Student: What are the two sequences?

Tutor: The target is a DUF4158 domain-containing protein from Actinomycetes: MSEKMFSEEQLEQLRSFPEISADELIRYFTPTSADVAFVDPGRGRRSVDQLGMLVQLCTLPWLGFVPDDVASAPPAAVARVAERLGVSPAALSLYGHRAQTRSDHLGQVAKYLEWQTAPAGSRAGTVPAGSGDGA

The starting binder is a nanobody: QVQLQESGGGLVQPGGSLRLSCAASGFGFSHFAMSWVRQAPGEGREWVSTIQNYGSKKYYADSVKGRFTIARDNVKNTLYLLMDSLKSDDTAVYYCARILSPSEGYDYWGQGTQVTVSS

Structure prediction before any mutation:
Amino acid sequence: MSEKMFSEEQLEQLRSFPEISADELIRYFTPTSADVAFVDPGRGRRSVDQLGMLVQLCTLPWLGFVPDDVASAPPAAVARVAERLGVSPAALSLYGHRAQTRSDHLGQVAKYLEWQTAPAGSRAGTVPAGSGDGA
Amino acid sequence: QVQLQESGGGLVQPGGSLRLSCAASGFGFSHFAMSWVRQAPGEGREWVSTIQNYGSKKYYADSVKGRFTIARDNVKNTLYLLMDSLKSDDTAVYYCARILSPSEGYDYWGQGTQVTVSS
Repeated sequence: MSEKMFSEEQLEQLRSFPEISADELIRYFTPTSADVAFVDPGRGRRSVDQLGMLVQLCTLPWLGFVPDDVASAPPAAVARVAERLGVSPAALSLYGHRAQTRSDHLGQVAKYLEWQTAPAGSRAGTVPAGSGDGA
Repeated sequence: QVQLQESGGGLVQPGGSLRLSCAASGFGFSHFAMSWVRQAPGEGREWVSTIQNYGSKKYYADSVKGRFTIARDNVKNTLYLLMDSLKSDDTAVYYCARILSPSEGYDYWGQGTQVTVSS
């Protein structure tokens, strides 16, 4: 029995990504060397899966959840991530067709974020309290 | 380890108010959207409310809209549910839960806190 976290109408609206501001882009879509190593192909992972996982990893601290349609991620964000991986941003269009693969990857991303200790001055995830944008 | 611990439940008369709290530890609380879900006796779980990781967007089930307010404090790693104008139909165990995606649902749950609305 699936547990809903939004109304049926809201679920339809949240399947795709919102627009991203320039500040958000820099803050959240700047993966560290550790993030890249986490998704790194040296473990036999395909380029499309590395890209999809890294997009999910950067999205979680930004939105608090990952929209179902990962391929709808903002083009500028995808381009930044793809450049760090040395892969084509177009590969993302092939990601997420298998729901179980996407789900397994998201579970791994969430676990990775639990294991990370964020020292003072660490990357994205530091946002002033009450920073309400109209997004 | 991820831990979610609810508190603030109790017995209250119809029309009364309660504030539920959920203390989170073992993960980067500000990275995750959070929800309240309730389960009345003999019924399935019912979604109540969701708040995004920085509080910019809040979502409510129609049955509680206008009466309940979800909030979070990312400094104290605490999720809240402010419940006003309580009705007998609000009697349930209330759980906080962590979200990953709309279709994936919740990966961690608290143990729940009992709310009983009775004259």

Numbering runs sequentially along each chain, without an antibody scheme. Every structure and binding outcome here comes from prediction, not measurement.

Student: Where does the nanobody sit?

Tutor: Its binding loops, CDR1 to CDR3, gather around target residues Leu60 to Asp68, where a helix gives way to a loop. Binder Ala33, Gln52, Asn53 and Leu100 hydrogen-bond to the backbone there, while framework Trp47 rests against target Met5, Phe6 and Gln10. Each step edits the best design so far, the incumbent.

Student: Would H31N+I99F bind more weakly than the starting design, or more strongly?

Tutor: More strongly, by prediction, so it becomes the incumbent. Binder His31 lies against target Pro61, which Asn31 only grazes. In CDR3, Ile99 meets target Met5, whereas Phe99 reaches Phe6 and Phe65. Aromatic packing may help, but neither edit can be credited alone.

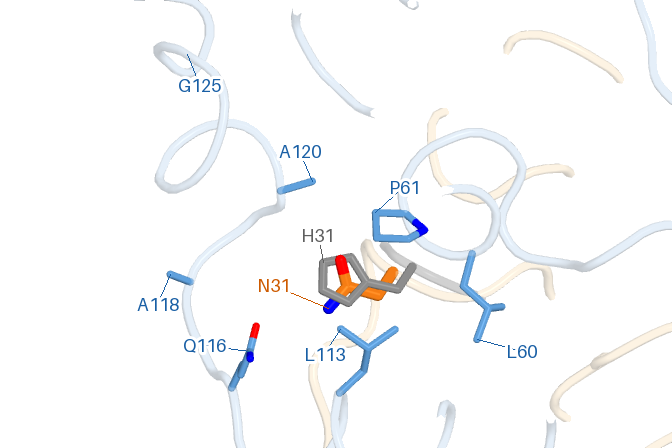
H31N, with the old side chain gray, the new one orange, and target residues including Leu60, Pro61 and Gln116 blue. Here and below, any dashes link polar atoms that lie close in one sampled model; a bond that most other predictions lack is treated as absent in the text.

Student: Any binding penalty from D107R?

Tutor: Yes, a predicted penalty, so the incumbent stays. CDR3's Asp107 sits near the like-charged target Glu114, yet Arg107 forms no salt bridge and merely brushes target Ser103. The contacts don't explain the loss.

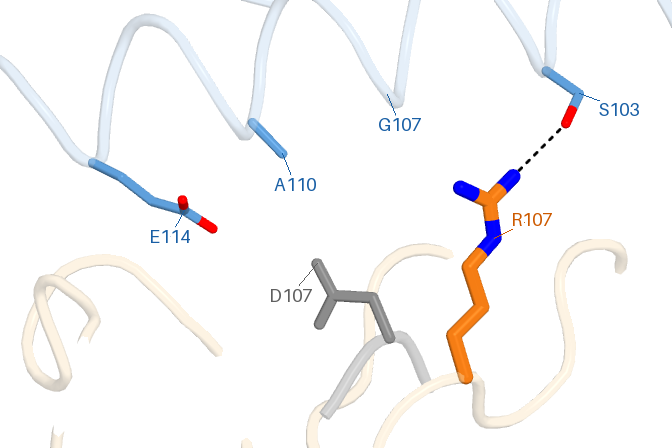
D107R with target Ser103, Ala110 and Glu114.

Student: How would you characterise the impact of N53Y on the bound state?

Tutor: The modelled complex is greatly destabilised. Asn53 in CDR2 hydrogen-bonds to the backbone of target Pro61 and Gly64; tyrosine only skims target Tyr28 and Pro61. The ring probably cannot replace the small amide's bonds.

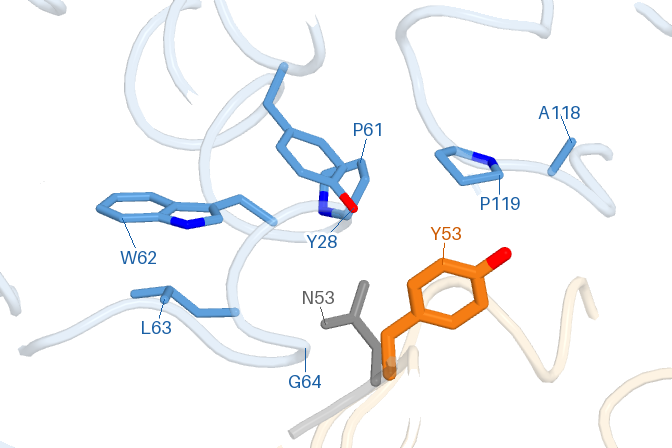
N53Y with target Tyr28, Pro61 and Gly64.

Student: In what direction, if any, would P102W move binding?

Tutor: Predicted binding stays about level, and a tie leaves the incumbent in place. At this CDR3 position, tryptophan keeps proline's contacts with target Leu11 and Asp68 and trades Leu14 for Phe6, apparently an even exchange.

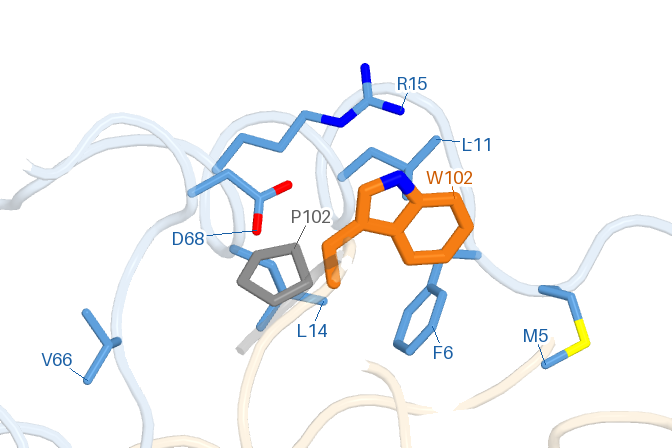
P102W with target Phe6, Leu11, Leu14 and Asp68.

Student: Would F32S+N53F weaken binding or strengthen it?

Tutor: It is predicted to weaken it greatly. In the incumbent, Phe32 rests on target Leu60 and Asn53 bonds to the target backbone. The variant cannot be placed reliably, so its contacts are unknown, and either edit could be responsible.

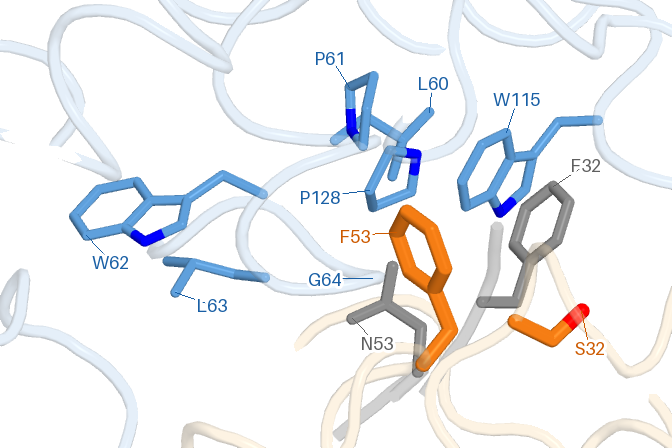
F32S+N53F with target Leu60, Pro61 and Gly64.

Student: Does Y108W carry a binding penalty?

Tutor: None to speak of is predicted, and no bonus. Either ring at this CDR3 position only grazes target Glu114, so little seems to be at stake.

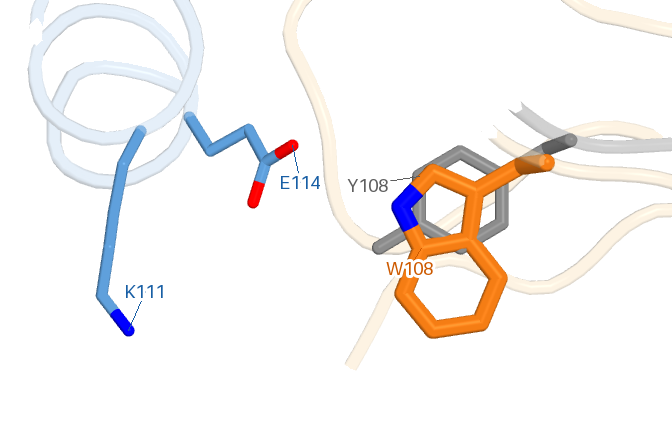
Y108W with target Lys111 and Glu114.

Student: What does S103R do to the bound state?

Tutor: It destabilises it, in the model. Binder Ser103 in CDR3 hydrogen-bonds to target Asp68 through both backbone and side chain. Arginine keeps only the backbone bond and lies against target Arg102. The lost bond and neighbouring positive charges plausibly explain the cost.

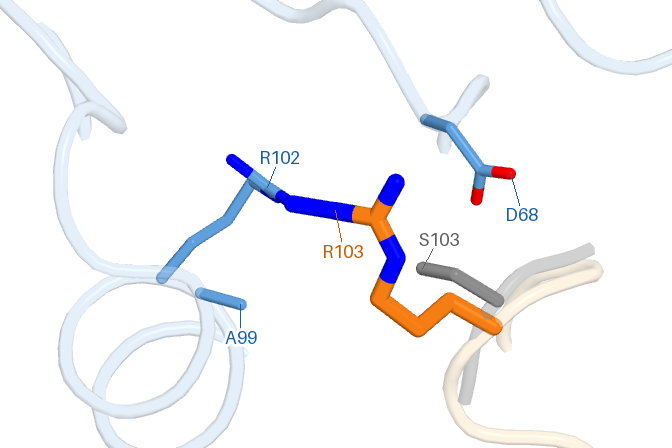
S103R with target Asp68 and Arg102.

Student: Which way, if any, would Y108N move binding?

Tutor: It is expected to stay roughly put. Asparagine gives up tyrosine's faint contact with target Glu114, which apparently contributes little.

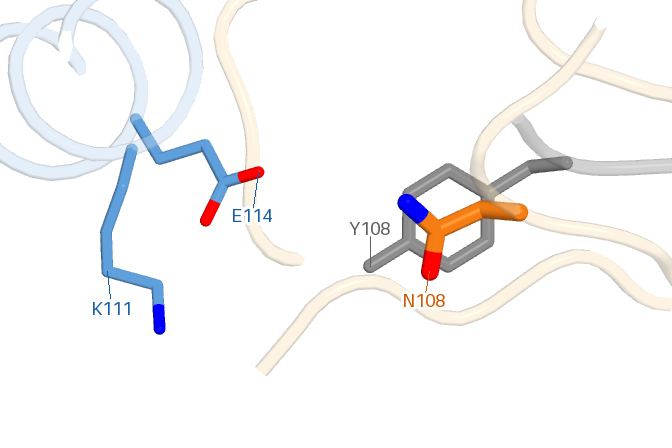
Y108N with target Lys111 and Glu114.

Student: Would the P102L variant be weaker than the incumbent, or stronger?

Tutor: Probably neither; predicted binding is roughly equal. Leucine retains target Leu11 and Leu14, adds Phe6 and Arg15, and leaves Asp68. As with tryptophan, a larger nonpolar side chain seems tolerated without reward.

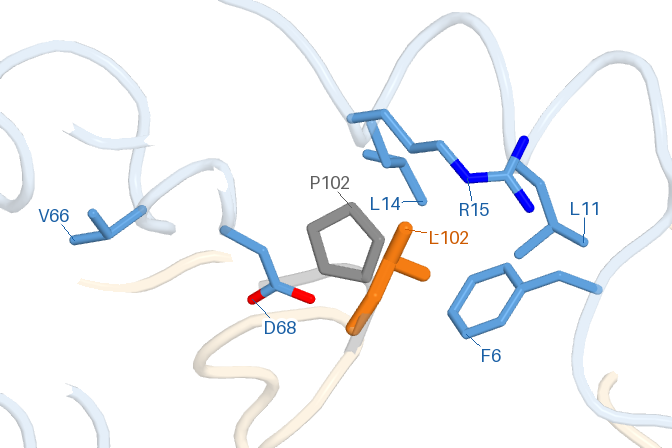
P102L with target Phe6, Leu11, Leu14 and Arg15.

Student: Any penalty from Y108I?

Tutor: Essentially none is predicted, nor any gain. Isoleucine brushes target Glu114 just as tyrosine does, suggesting the ring is dispensable.

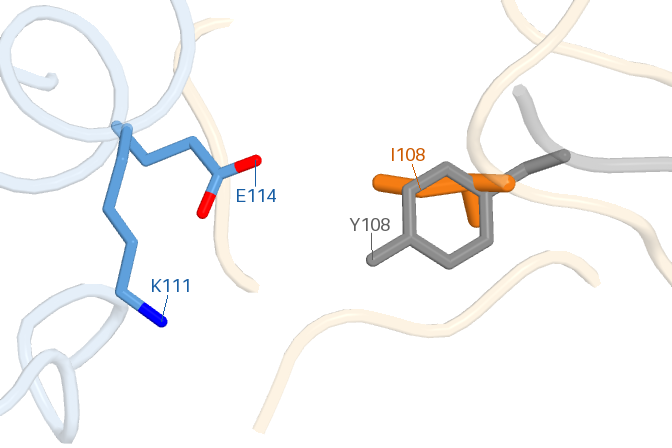
Y108I with target Lys111 and Glu114.

Student: How does G28N affect the bound state?

Tutor: The computed complex is stabilised, and this becomes the incumbent. Gly28 in CDR1 has no lasting target contact, but Asn28 makes a backbone-to-backbone hydrogen bond with target Glu114, against which binder Phe27 and Phe32 now settle. Glycine has the same backbone groups, so asparagine may act by favouring a suitable loop shape.

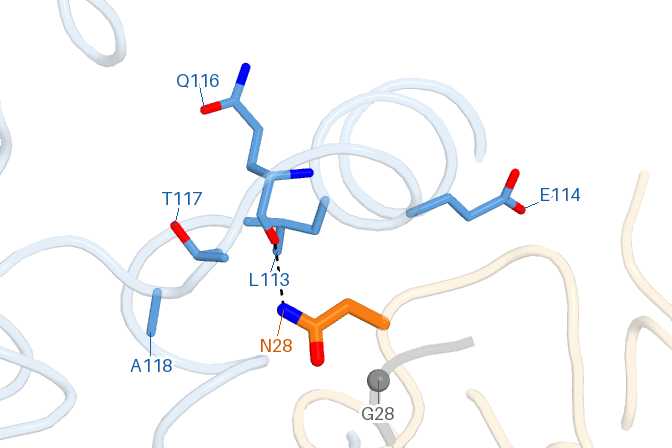
G28N with target Leu113, Glu114 and Gln116.

Student: In what direction, if any, would N53I take binding?

Tutor: Sharply downward, by prediction. Isoleucine contacts target Trp62, Leu63 and Gly64, and its backbone bonds to Leu63, but asparagine's side-chain bonds are gone. The pose shifts, and binder Phe32 leaves target Leu60 and Ala110. Nonpolar packing seems a poor substitute for that amide.

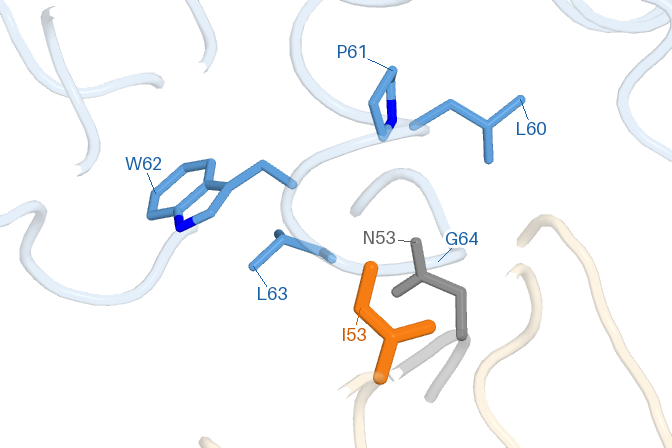
N53I with target Pro61, Trp62, Leu63 and Gly64.

Student: On this incumbent, would Y108N bind more weakly or more strongly?

Tutor: About equally, the prediction says. Again the glancing contact with target Glu114 disappears without evident cost.

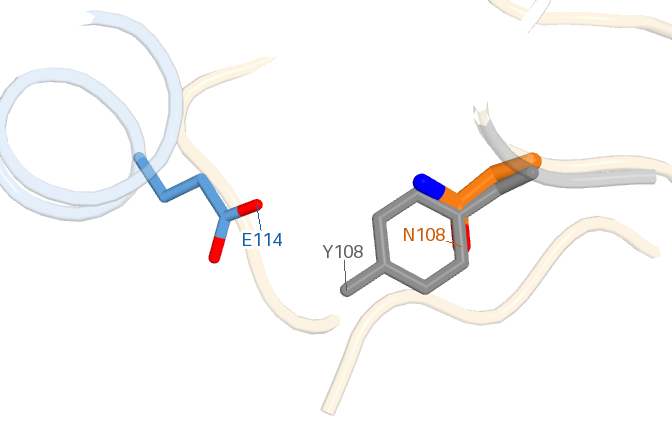
Y108N with target Glu114.

Student: Is there a binding cost to G26N?

Tutor: No real cost or benefit is predicted. Gly26 in CDR1 skims target Trp115, and Asn26 finds no steady partner. This position appears peripheral.

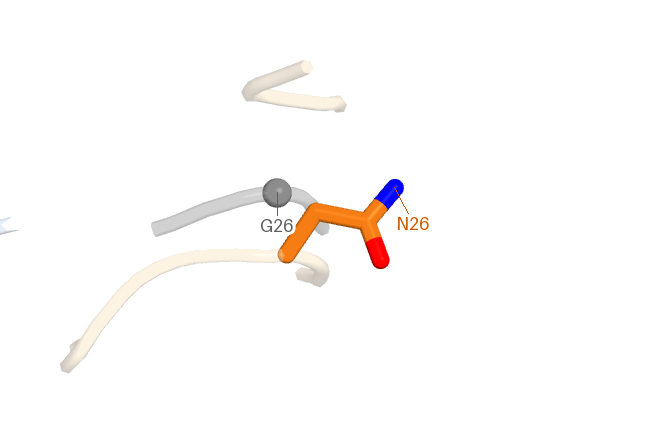
G26N, with no target residue near enough to draw.

Student: What is the impact of Q52I on the bound state?

Tutor: It is stabilised in the model, giving a new incumbent. Gln52 in CDR2 hydrogen-bonds to the backbone of target Leu63 and touches Phe65; isoleucine nestles against both nonpolar residues. The pose shifts, and binder Asn53 gains packing and a backbone bond with target Leu63 while losing its bond to Gly64. The benefit may come from hydrophobic fit, the repositioning, or both.

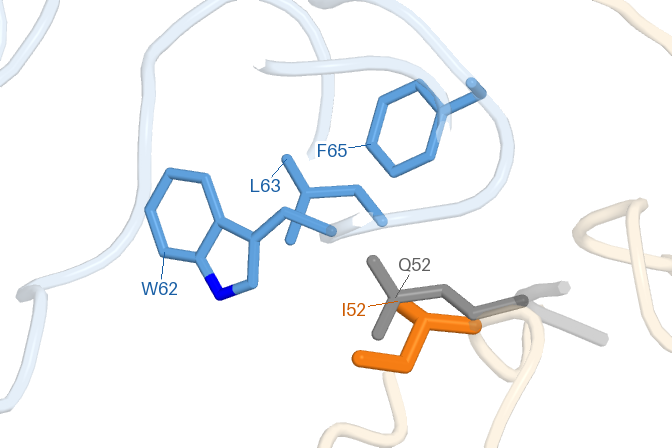
Q52I with target Trp62, Leu63 and Phe65.

Student: Where, if anywhere, would G105S move binding?

Tutor: Far downward, as computed. Gly105 in CDR3 has no steady target contact, and serine just reaches target Met5. Elsewhere, binder Asn53 and Pro102 lose their packing against target Leu63 and Phe65, respectively. Perhaps the loop needs glycine's flexibility or small size, though the local contacts don't settle it.

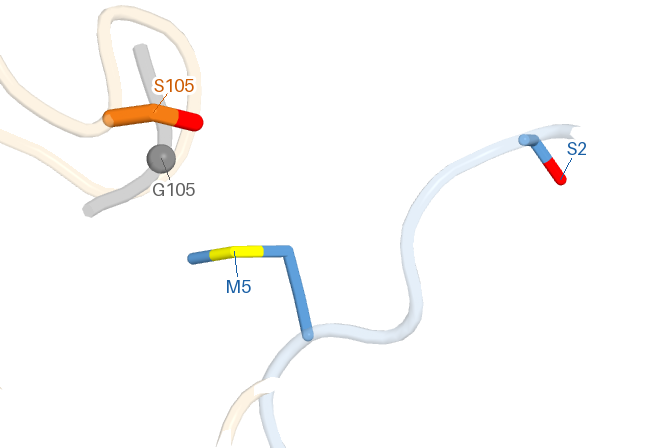
G105S with target Ser2 and Met5.

Student: Would I52E make binding weaker or stronger?

Tutor: Much weaker, the model suggests. Glutamate keeps isoleucine's contact with target Phe65 but loses Leu63, and the pose moves. Placing a charge against this nonpolar patch is probably costly, since it must shed water.

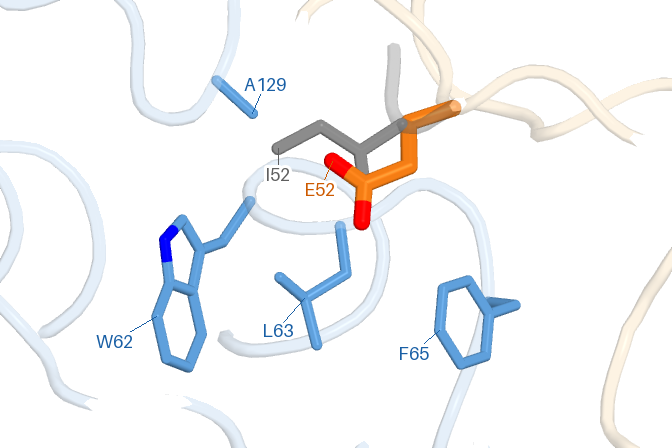
I52E with target Trp62, Leu63 and Phe65.

Student: Any binding penalty from N53M+S101H?

Tutor: Yes, a large predicted one. Binder Asn53 bonds to target Pro61 and Leu63, while Ser101 in CDR3 lightly touches target Val66, Asp68 and Leu106. No trustworthy arrangement emerges for the variant. Losing Asn53 fits the earlier results, but His101 may also contribute.

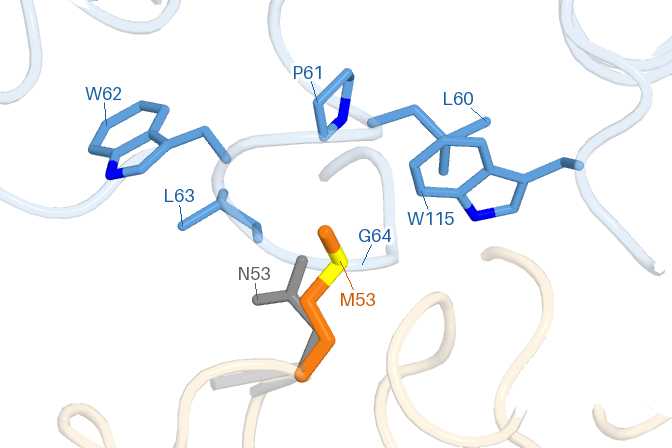
N53M, with the variant laid onto the earlier design's pose, beside target Pro61, Leu63 and Gly64.

Student: Which design comes out best overall?

Tutor: The one carrying G28N+H31N+Q52I+I99F, predicted to bind far better than the start: QVQLQESGGGLVQPGGSLRLSCAASGFNFSNFAMSWVRQAPGEGREWVSTIINYGSKKYYADSVKGRFTIARDNVKNTLYLLMDSLKSDDTAVYYCARFLSPSEGYDYWGQGTQVTVSS

Its interface is modelled with confidence. Binder Asn28 now hydrogen-bonds to target Gln116 and Ala118, and binder Asn31 to target Trp115 and Ala118.

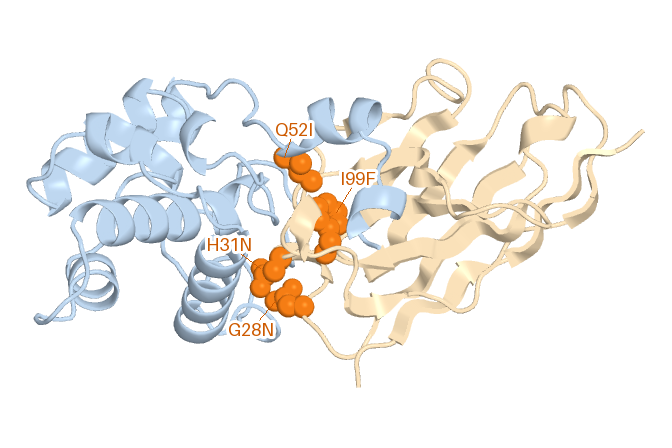
The final complex, with the target pale blue, the binder pale orange and side chains that differ from the start as orange spheres.

Student: So what does this target want from a binder?

Tutor: The predictions favour hydrogen bonds along target Pro61 to Asp68, with nonpolar packing around Phe65. On the binder, that means a small amide at Asn53, a hydroxyl at Ser103 for target Asp68, and backbone bonds from Ala33 and Leu100. Hydrophobic Ile52 and Phe99 meet target Phe65, while binder Trp47 and Tyr106 cover target Met5 and Phe6. Binder Asn28 and Asn31 engage the target loop from Trp115 to Ala118, although Asn31 and Phe99 are supported only as a pair.

The edits at binder positions 26, 102 and 108 make little predicted difference. The predictions disfavour aromatic or aliphatic replacements for Asn53, a negative charge at 52, arginine at 103 or 107, and serine in place of Gly105, even though that glycine makes no steady contact itself.